Mutating a nanobody against a Burkholderiales ABM domain protein

The target, an ABM domain-containing protein: MITFVRRVRMRNGHFDEALRLLRQRVDYLWDQHGLKLELKIRFGGPVGEVALVSHHRDAAELEHLRQKLMFDAGSNQLLRALSEVTLAGETRDEIWMD

The starting nanobody: QVQLQESGGGLVQAGDSLRLSCAASGRTDRIQAAGWFRQAPGKEREFVAGILWNDPRTHYADFVKGRFTISRDNVKNTVYLQMNSLKPEDTAVYYCAAIVRLDDTDFDVYKFYWGQGTQVTVSS

Backbone model:
Amino acid sequence: MITFVRRVRMRNGHFDEALRLLRQRVDYLWDQHGLKLELKIRFGGPVGEVALVSHHRDAAELEHLRQKLMFDAGSNQLLRALSEVTLAGETRDEIWMD
Amino acid sequence: QVQLQESGGGLVQAGDSLRLSCAASGRTDRIQAAGWFRQAPGKEREFVAGILWNDPRTHYADFVKGRFTISRDNVKNTVYLQMNSLKPEDTAVYYCAAIVRLDDTDFDVYKFYWGQGTQVTVSS
Repeated sequence: MITFVRRVRMRNGHFDEALRLLRQRVDYLWDQHGLKLELKIRFGGPVGEVALVSHHRDAAELEHLRQKLMFDAGSNQLLRALSEVTLAGETRDEIWMD
Repeated sequence: QVQLQESGGGLVQAGDSLRLSCAASGRTDRIQAAGWFRQAPGKEREFVAGILWNDPRTHYADFVKGRFTISRDNVKNTVYLQMNSLKPEDTAVYYCAAIVRLDDTDFDVYKFYWGQGTQVTVSS
């Protein structure tokens, strides 16, 4: 089992819109792909930092999903909207083994 | 920018085969992936098959169930969809898409270029 964590910084003045889009993406990935993506808001850290967390059998399963999402125009449209309300250069991806 | 031209649609009977072609032109050096989508009247456009450009891994929608095969010819910048064992429910306009990565975000965000579509009609 592996855990994928994406940390994102929401743009100041846009927290409500960023959170709305992040929750919309959580729902979209569940509805369209059965992917359980958890949204967590960091307490006690940089203001506006959130984490998106998912669990996968292994790295190959995660990569297969990433490739499938490449062909999902709706997922892509949500990511385009998110890119406008988050801080470029502040996104960090982590993969943890159990 | 990328331009796409589909061809190969037509009227066939259930159980027949048909091969769709999609020729890409313009900034084809930017293509990351290409795919086929379809739209039946009154329905949303849905994914059928996709292929990565530089690593020819393929992805198929569940309803394909091994009946369709996507491939590409790098010399001709052409993507193909071989459709076998066609069913009346496969009747739709089939669209080719070229997928180009946008470089100005932290996310993997893509721009889709679409062809005009080609009609496939499967009668019983």

The site spans a helical stretch of the target from Glu63 to Ser83, a loop from Thr86 to Thr91, and Arg6 on a strand. Side chains from the nanobody's framework and all three binding loops (CDR1, CDR2 and CDR3) gather around target Met70 and Phe71, while CDR3 reaches on to the target loop. Residues are numbered sequentially along each chain, not by an antibody scheme.

Every structure and effect on binding here is a computed estimate, not a measurement. Each mutant is compared with its parent, the best design so far.

1. Is the Leu52Val mutant predicted to bind worse than the parent? Result: No, about the same. In CDR2, Leu52 rests against target Gln67, Met70 and Phe71. The shorter valine gives up Met70, while nanobody Phe37 gains contact with Phe71, perhaps compensating. Leucine stays.

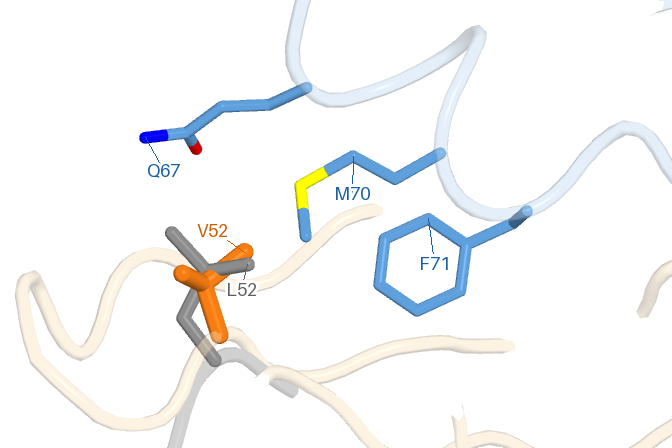
Leu52Val beside target Gln67, Met70 and Phe71, with the old side chain gray, the new one orange and the target's residues blue. Throughout, dashed lines are the polar contacts of just the one model drawn; the discussion ignores those that don't recur across predictions.

2. Would you expect Ile51Leu + Ile99Trp to loosen the nanobody's hold? Result: Yes, the predicted hold is far looser. CDR2 position 51 only grazes target Phe71 with either residue. In CDR3, Ile99 lies against target Met70 and Phe71; tryptophan keeps Phe71 and hydrogen bonds to the Met70 backbone, but nanobody Leu52, His59 and Phe112 lose contacts. The big ring may crowd its neighbours, though the mutations' effects cannot be separated. Both are dropped.

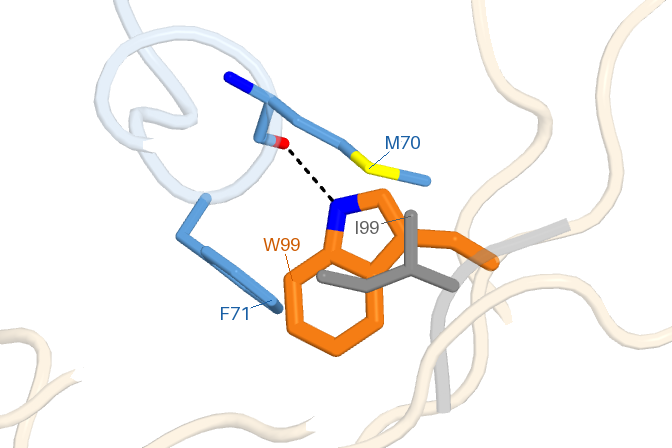
Ile99Trp with target Met70 and Phe71.

3. Is complex formation favoured or disfavoured by Phe107Leu? Result: Favoured, in the prediction. This CDR3 phenylalanine touches target Arg6, Val8, Leu79, Leu82 and Ser83. Leucine keeps only Leu82 and Ser83, and nanobody Asp106 eases away from target Gly89, but nanobody Asp108 gains a salt bridge to Arg6. A smaller hydrophobic side chain may leave room for that charge pair. This mutant becomes the parent.

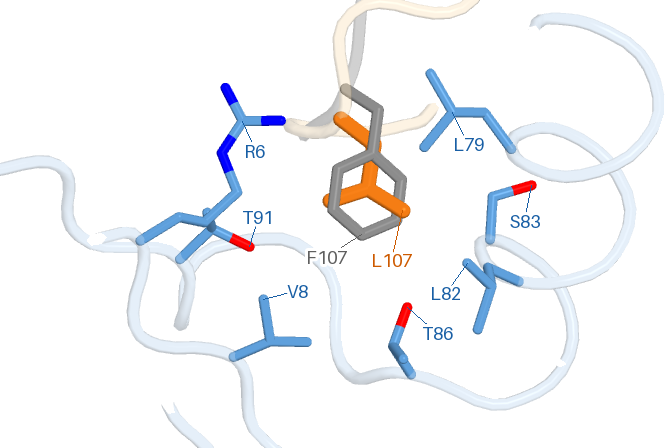
Phe107Leu among target Arg6, Val8, Leu79, Leu82 and Ser83.

4. Is the Thr105Gly mutant worse at binding than the parent? Result: Yes, it is predicted to be worse. Thr105 in CDR3 leans on target Ser83. Glycine loses that contact, and neighbouring Asp106 loses its hydrogen bond to the side chain of target Thr91, despite settling against target Gly89. Glycine's flexibility may also unsettle the loop. Threonine stays.

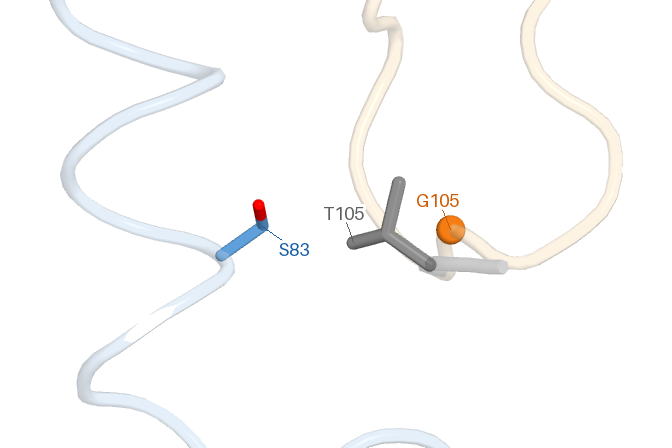
Thr105Gly next to target Ser83.

5. Would you expect Leu107Tyr to loosen the hold? Result: Yes, the modelled hold loosens. Tyrosine keeps target Ser83 and adds hydrogen bonds to target Thr86 and Thr91, but loses leucine's contact with target Leu82. The new bonds apparently do not repay the cost of fitting a larger, more polar group here. Leucine stays.

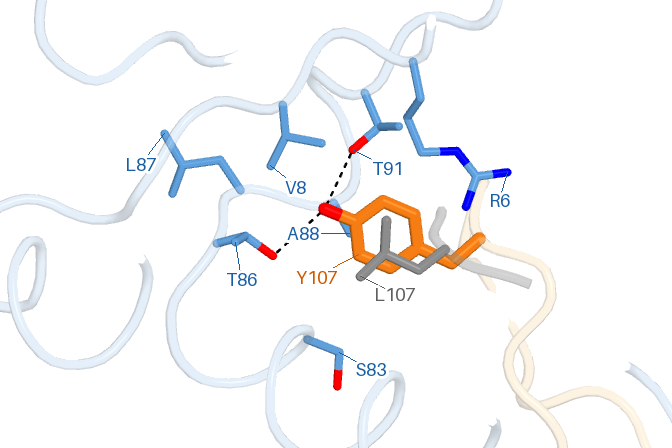
Leu107Tyr with target Ser83, Thr86 and Thr91.

6. Does Leu102Ala favour or disfavour the complex? Result: It is predicted to favour it. This CDR3 position only brushes target Arg80, before and after, and elsewhere nanobody Leu52 slips off target Phe71. The contacts do not explain the gain. Ala102 joins Leu107 in the parent.

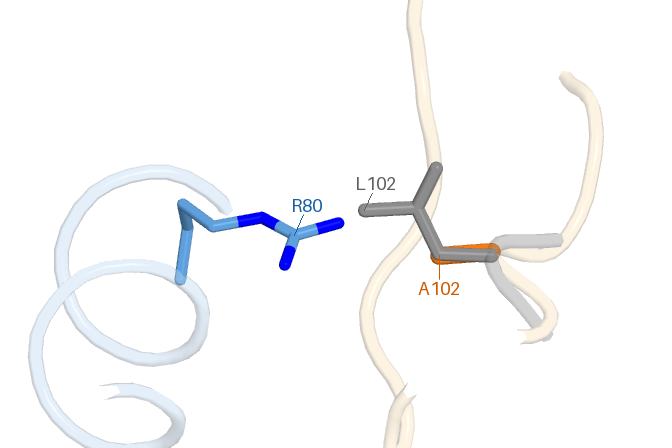
Leu102Ala near target Arg80.

7. Does the Asp106Gln mutant bind worse than the parent? Result: Yes, far worse in the prediction. Asp106 in CDR3 sits against target Ala88 and Thr91, hydrogen bonding to the backbone of Gly89, Glu90 and Thr91 and to the Thr91 side chain. Glutamine retains only the Ala88 contact. Nanobody Asp104 also loses its salt bridge to target Arg80, and nanobody Thr105 and Leu107 lose contacts, although Asp108 gains a bridge to target Arg66. A short carboxylate probably suits the loop's backbone NH groups as a longer, neutral amide cannot. Aspartate stays.

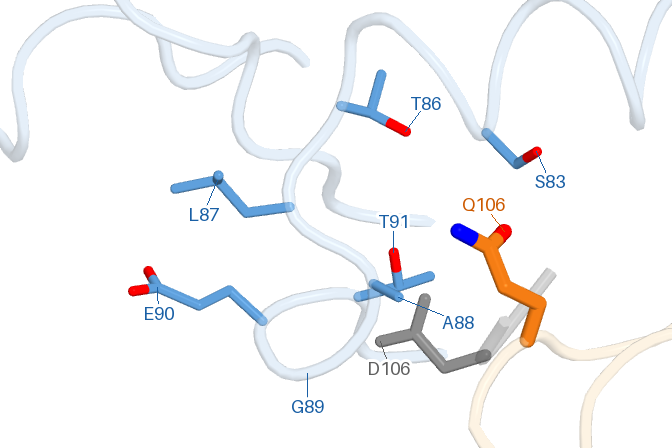
Asp106Gln at target Ala88, Gly89, Glu90 and Thr91.

8. Would you expect Asp106Tyr to loosen the hold? Result: Yes, the computed hold is much looser. Tyrosine lies against target Thr91 and Arg92 but makes none of aspartate's hydrogen bonds. The bridge from nanobody Asp104 to target Arg80 breaks again, and nanobody Asp108 ends up near target Asp93, where like charges presumably repel. The parent is unchanged.

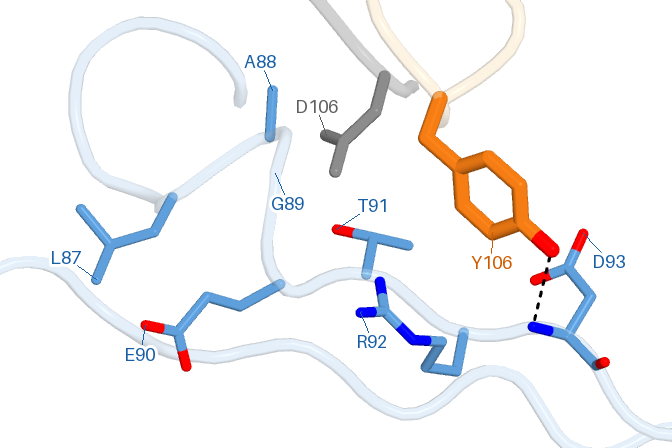
Asp106Tyr with the target stretch from Leu87 to Asp93.

9. Is complex formation favoured or disfavoured by Phe112Ala? Result: Neither; it is predicted to be about the same. Phe112 in CDR3 touches target Phe71, Ala73 and Asn76, whereas alanine has no lasting contact. Nanobody His59 also lets go of target Gln67 and Phe71. The contacts do not show why these losses cost so little. The parent keeps phenylalanine.

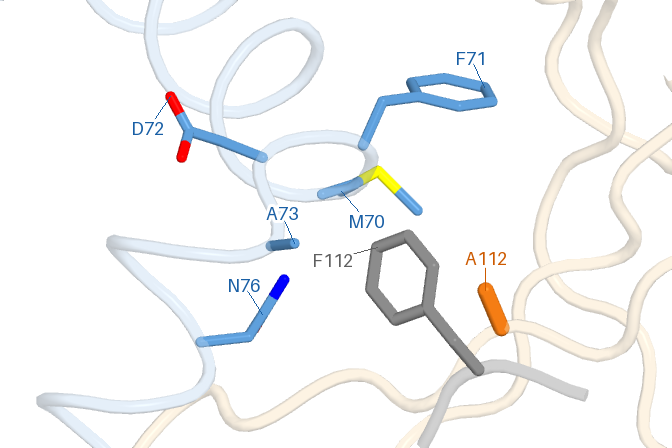
Phe112Ala beside target Phe71, Ala73 and Asn76.

10. Is the Gln32Asn + Ala34Val mutant worse at binding than the parent? Result: No, it is predicted to be better. Both positions are in CDR1. Gln32 has no consistent target partner and asparagine just reaches target Met70, while position 34 skims target Phe71 either way. Valine might brace the nanobody's own fold, but such faint contacts leave the gain unexplained, and neither mutation can take sole credit. Both enter the parent.

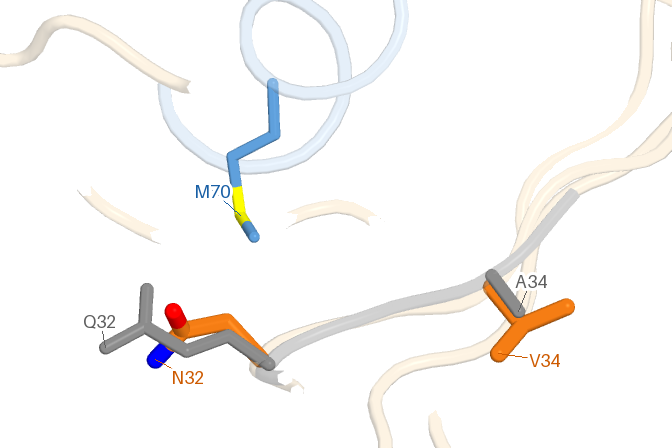
Gln32Asn + Ala34Val near target Met70.

11. Would you expect Gly50Leu + Asp106Tyr to loosen the hold? Result: Yes, the predicted hold is far weaker. In the parent, Gly50 of CDR2 is in marginal contact with target Phe71, and Asp106 bonds to the target loop. The mutant cannot be placed reliably, so its contacts are unknown. Asp106Tyr was already very costly alone, leaving the part played by Gly50Leu unclear. Neither is kept.

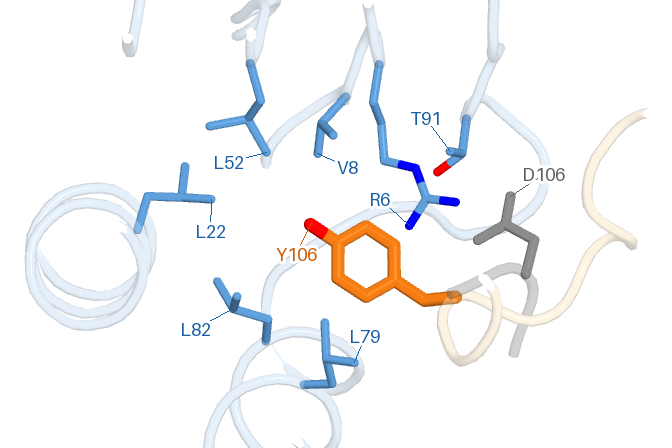
Asp106Tyr with target Arg6, Val8, Leu79, Leu82 and Thr91.

12. Is Leu107Tyr worse for binding in the current parent? Result: Yes, predicted binding is again worse. This time tyrosine keeps leucine's contacts with target Leu79, Leu82 and Ser83, touches Thr91 and hydrogen bonds to Thr86. However, nanobody Thr105 leaves target Ser83, and nanobody Asp106 loses its bonds to the backbone of target Gly89 and Glu90. The ring seems to fit at its neighbours' expense, and leucine stays.

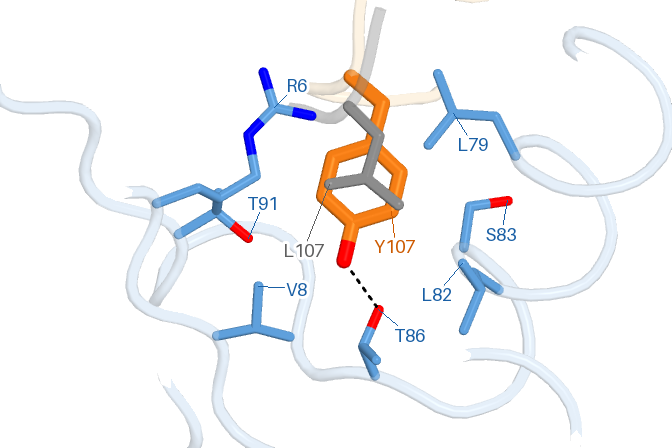
Leu107Tyr among target Leu79, Leu82, Ser83, Thr86 and Thr91.

13. Does Asp29Phe + Leu52Met favour or disfavour the complex? Result: Neither; the prediction hardly moves. CDR1 position 29 forms no stable contact with either side chain. Nanobody Leu52 now touches only target Gln67, and flexible methionine adds target Met70 and Phe71. That extra hydrophobic contact brings no evident benefit in this pairing, and the parent stands.

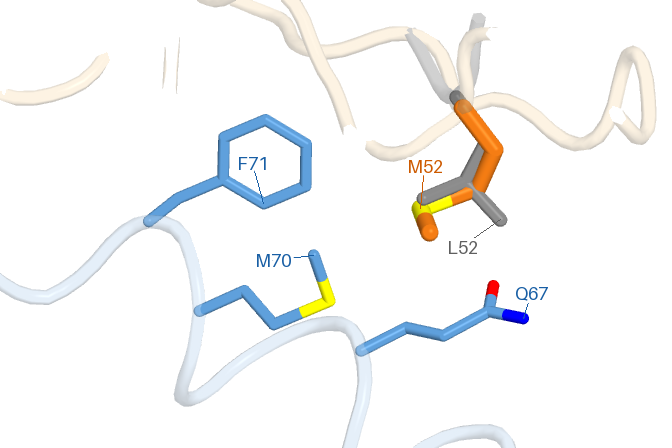
Leu52Met with target Gln67, Met70 and Phe71.

14. Does the Leu52Met + Ile99Val mutant bind worse than the parent? Result: No, modelled binding is roughly equivalent. Methionine again adds target Met70 and Phe71. At position 99, isoleucine touches Phe71, and valine touches Met70 as well. This patch appears to accept modest hydrophobic side chains interchangeably, although opposing effects could be cancelling. Neither mutation is carried forward.

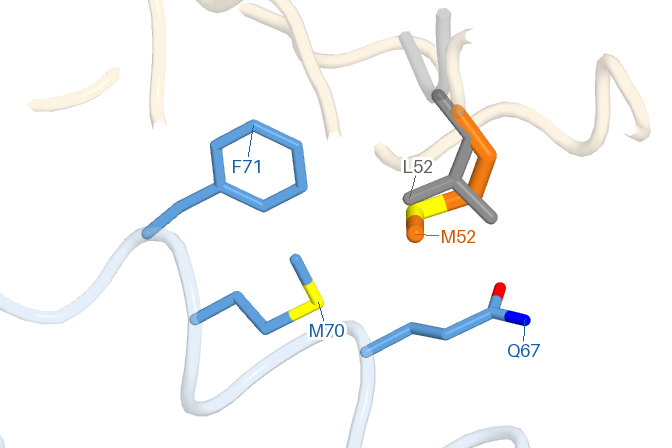
Leu52Met beside target Gln67, Met70 and Phe71.

15. Would you expect Gly35Pro + Asp106Tyr to loosen the hold? Result: Yes, it is predicted to loosen greatly. Gly35 in CDR1 lies at the fringe of target Phe71, and the mutant yields no trustworthy arrangement to compare. Proline could strain the backbone, but losing the loop-binding aspartate may be explanation enough. Both are dropped.

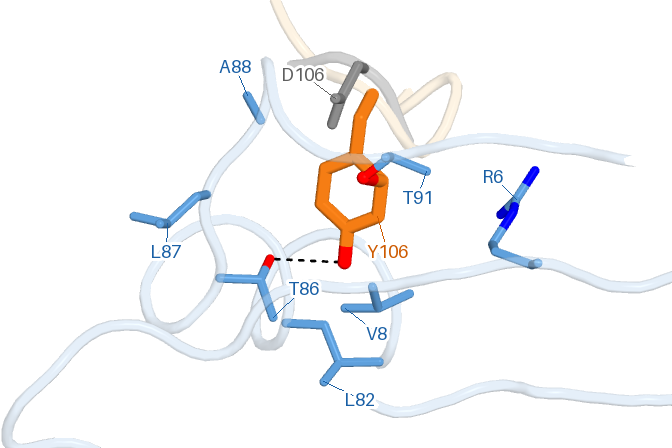
Asp106Tyr with target Arg6, Thr86, Leu87, Ala88 and Thr91.

16. Is complex formation favoured or disfavoured by Asp106Arg? Result: Disfavoured, according to the prediction. Arginine still touches target Thr91 and bonds to its backbone, but aspartate's other bonds disappear. Nanobody Asp104 loses target Arg80, nanobody Asp108 approaches the like-charged target Asp93, and nanobody Leu107 trades target Leu79 for Arg6. The surviving backbone bond may be why arginine costs less than glutamine or tyrosine. Aspartate stays.

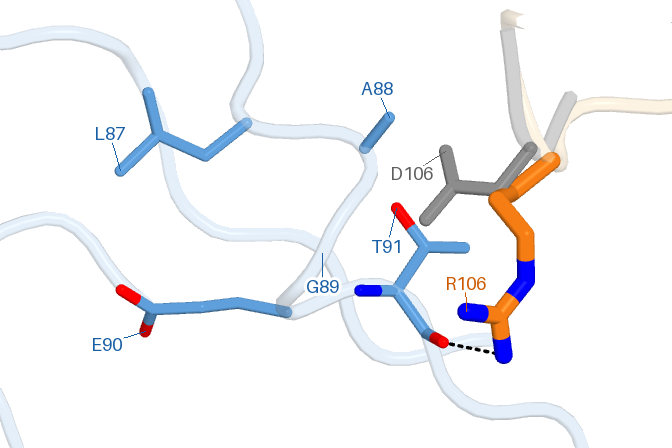
Asp106Arg at the target loop from Leu87 to Thr91.

The best design carries Gln32Asn + Ala34Val + Leu102Ala + Phe107Leu. It is predicted to bind far better than the starting nanobody, with a confidently modelled interface.

Its sequence: QVQLQESGGGLVQAGDSLRLSCAASGRTDRINAVGWFRQAPGKEREFVAGILWNDPRTHYADFVKGRFTISRDNVKNTVYLQMNSLKPEDTAVYYCAAIVRADDTDLDVYKFYWGQGTQVTVSS

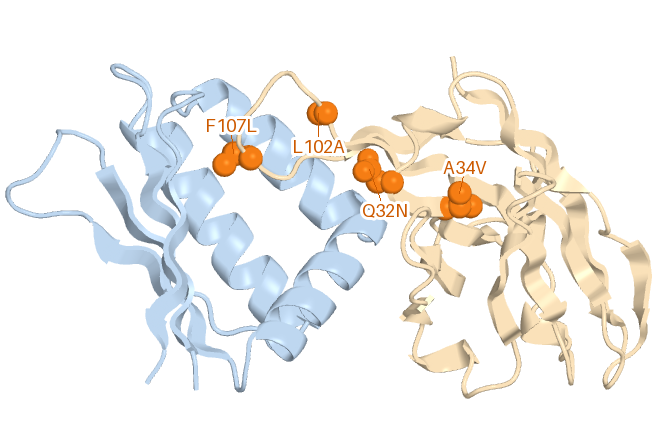
The whole final complex, with the target pale blue, the nanobody pale orange and the side chains that differ from the start as orange spheres.

What does this target want from a binder? Above all, the predictions favour aspartate at nanobody position 106, bonded to the target loop from Gly89 to Thr91. Beside it they favour Thr105 against target Ser83, and a compact hydrophobic leucine at 107 against target Leu79, Leu82 and Ser83. Nanobody Asp104 and Asp108 flank these with salt bridges to target Arg80 and Arg6.

Target Phe71 is surrounded by nanobody Ala33, Phe47, His59, Ile99 and Phe112. This patch looks more forgiving, tolerating moderate hydrophobic residues at 52 and 99, and even alanine at 112. The predictions also favour Ala102, and Asn32 together with Val34, although these scarcely meet the target. They argue against replacing Asp106, against glycine at 105 or an aromatic ring at 107, and against tryptophan at 99, at least when paired with Ile51Leu.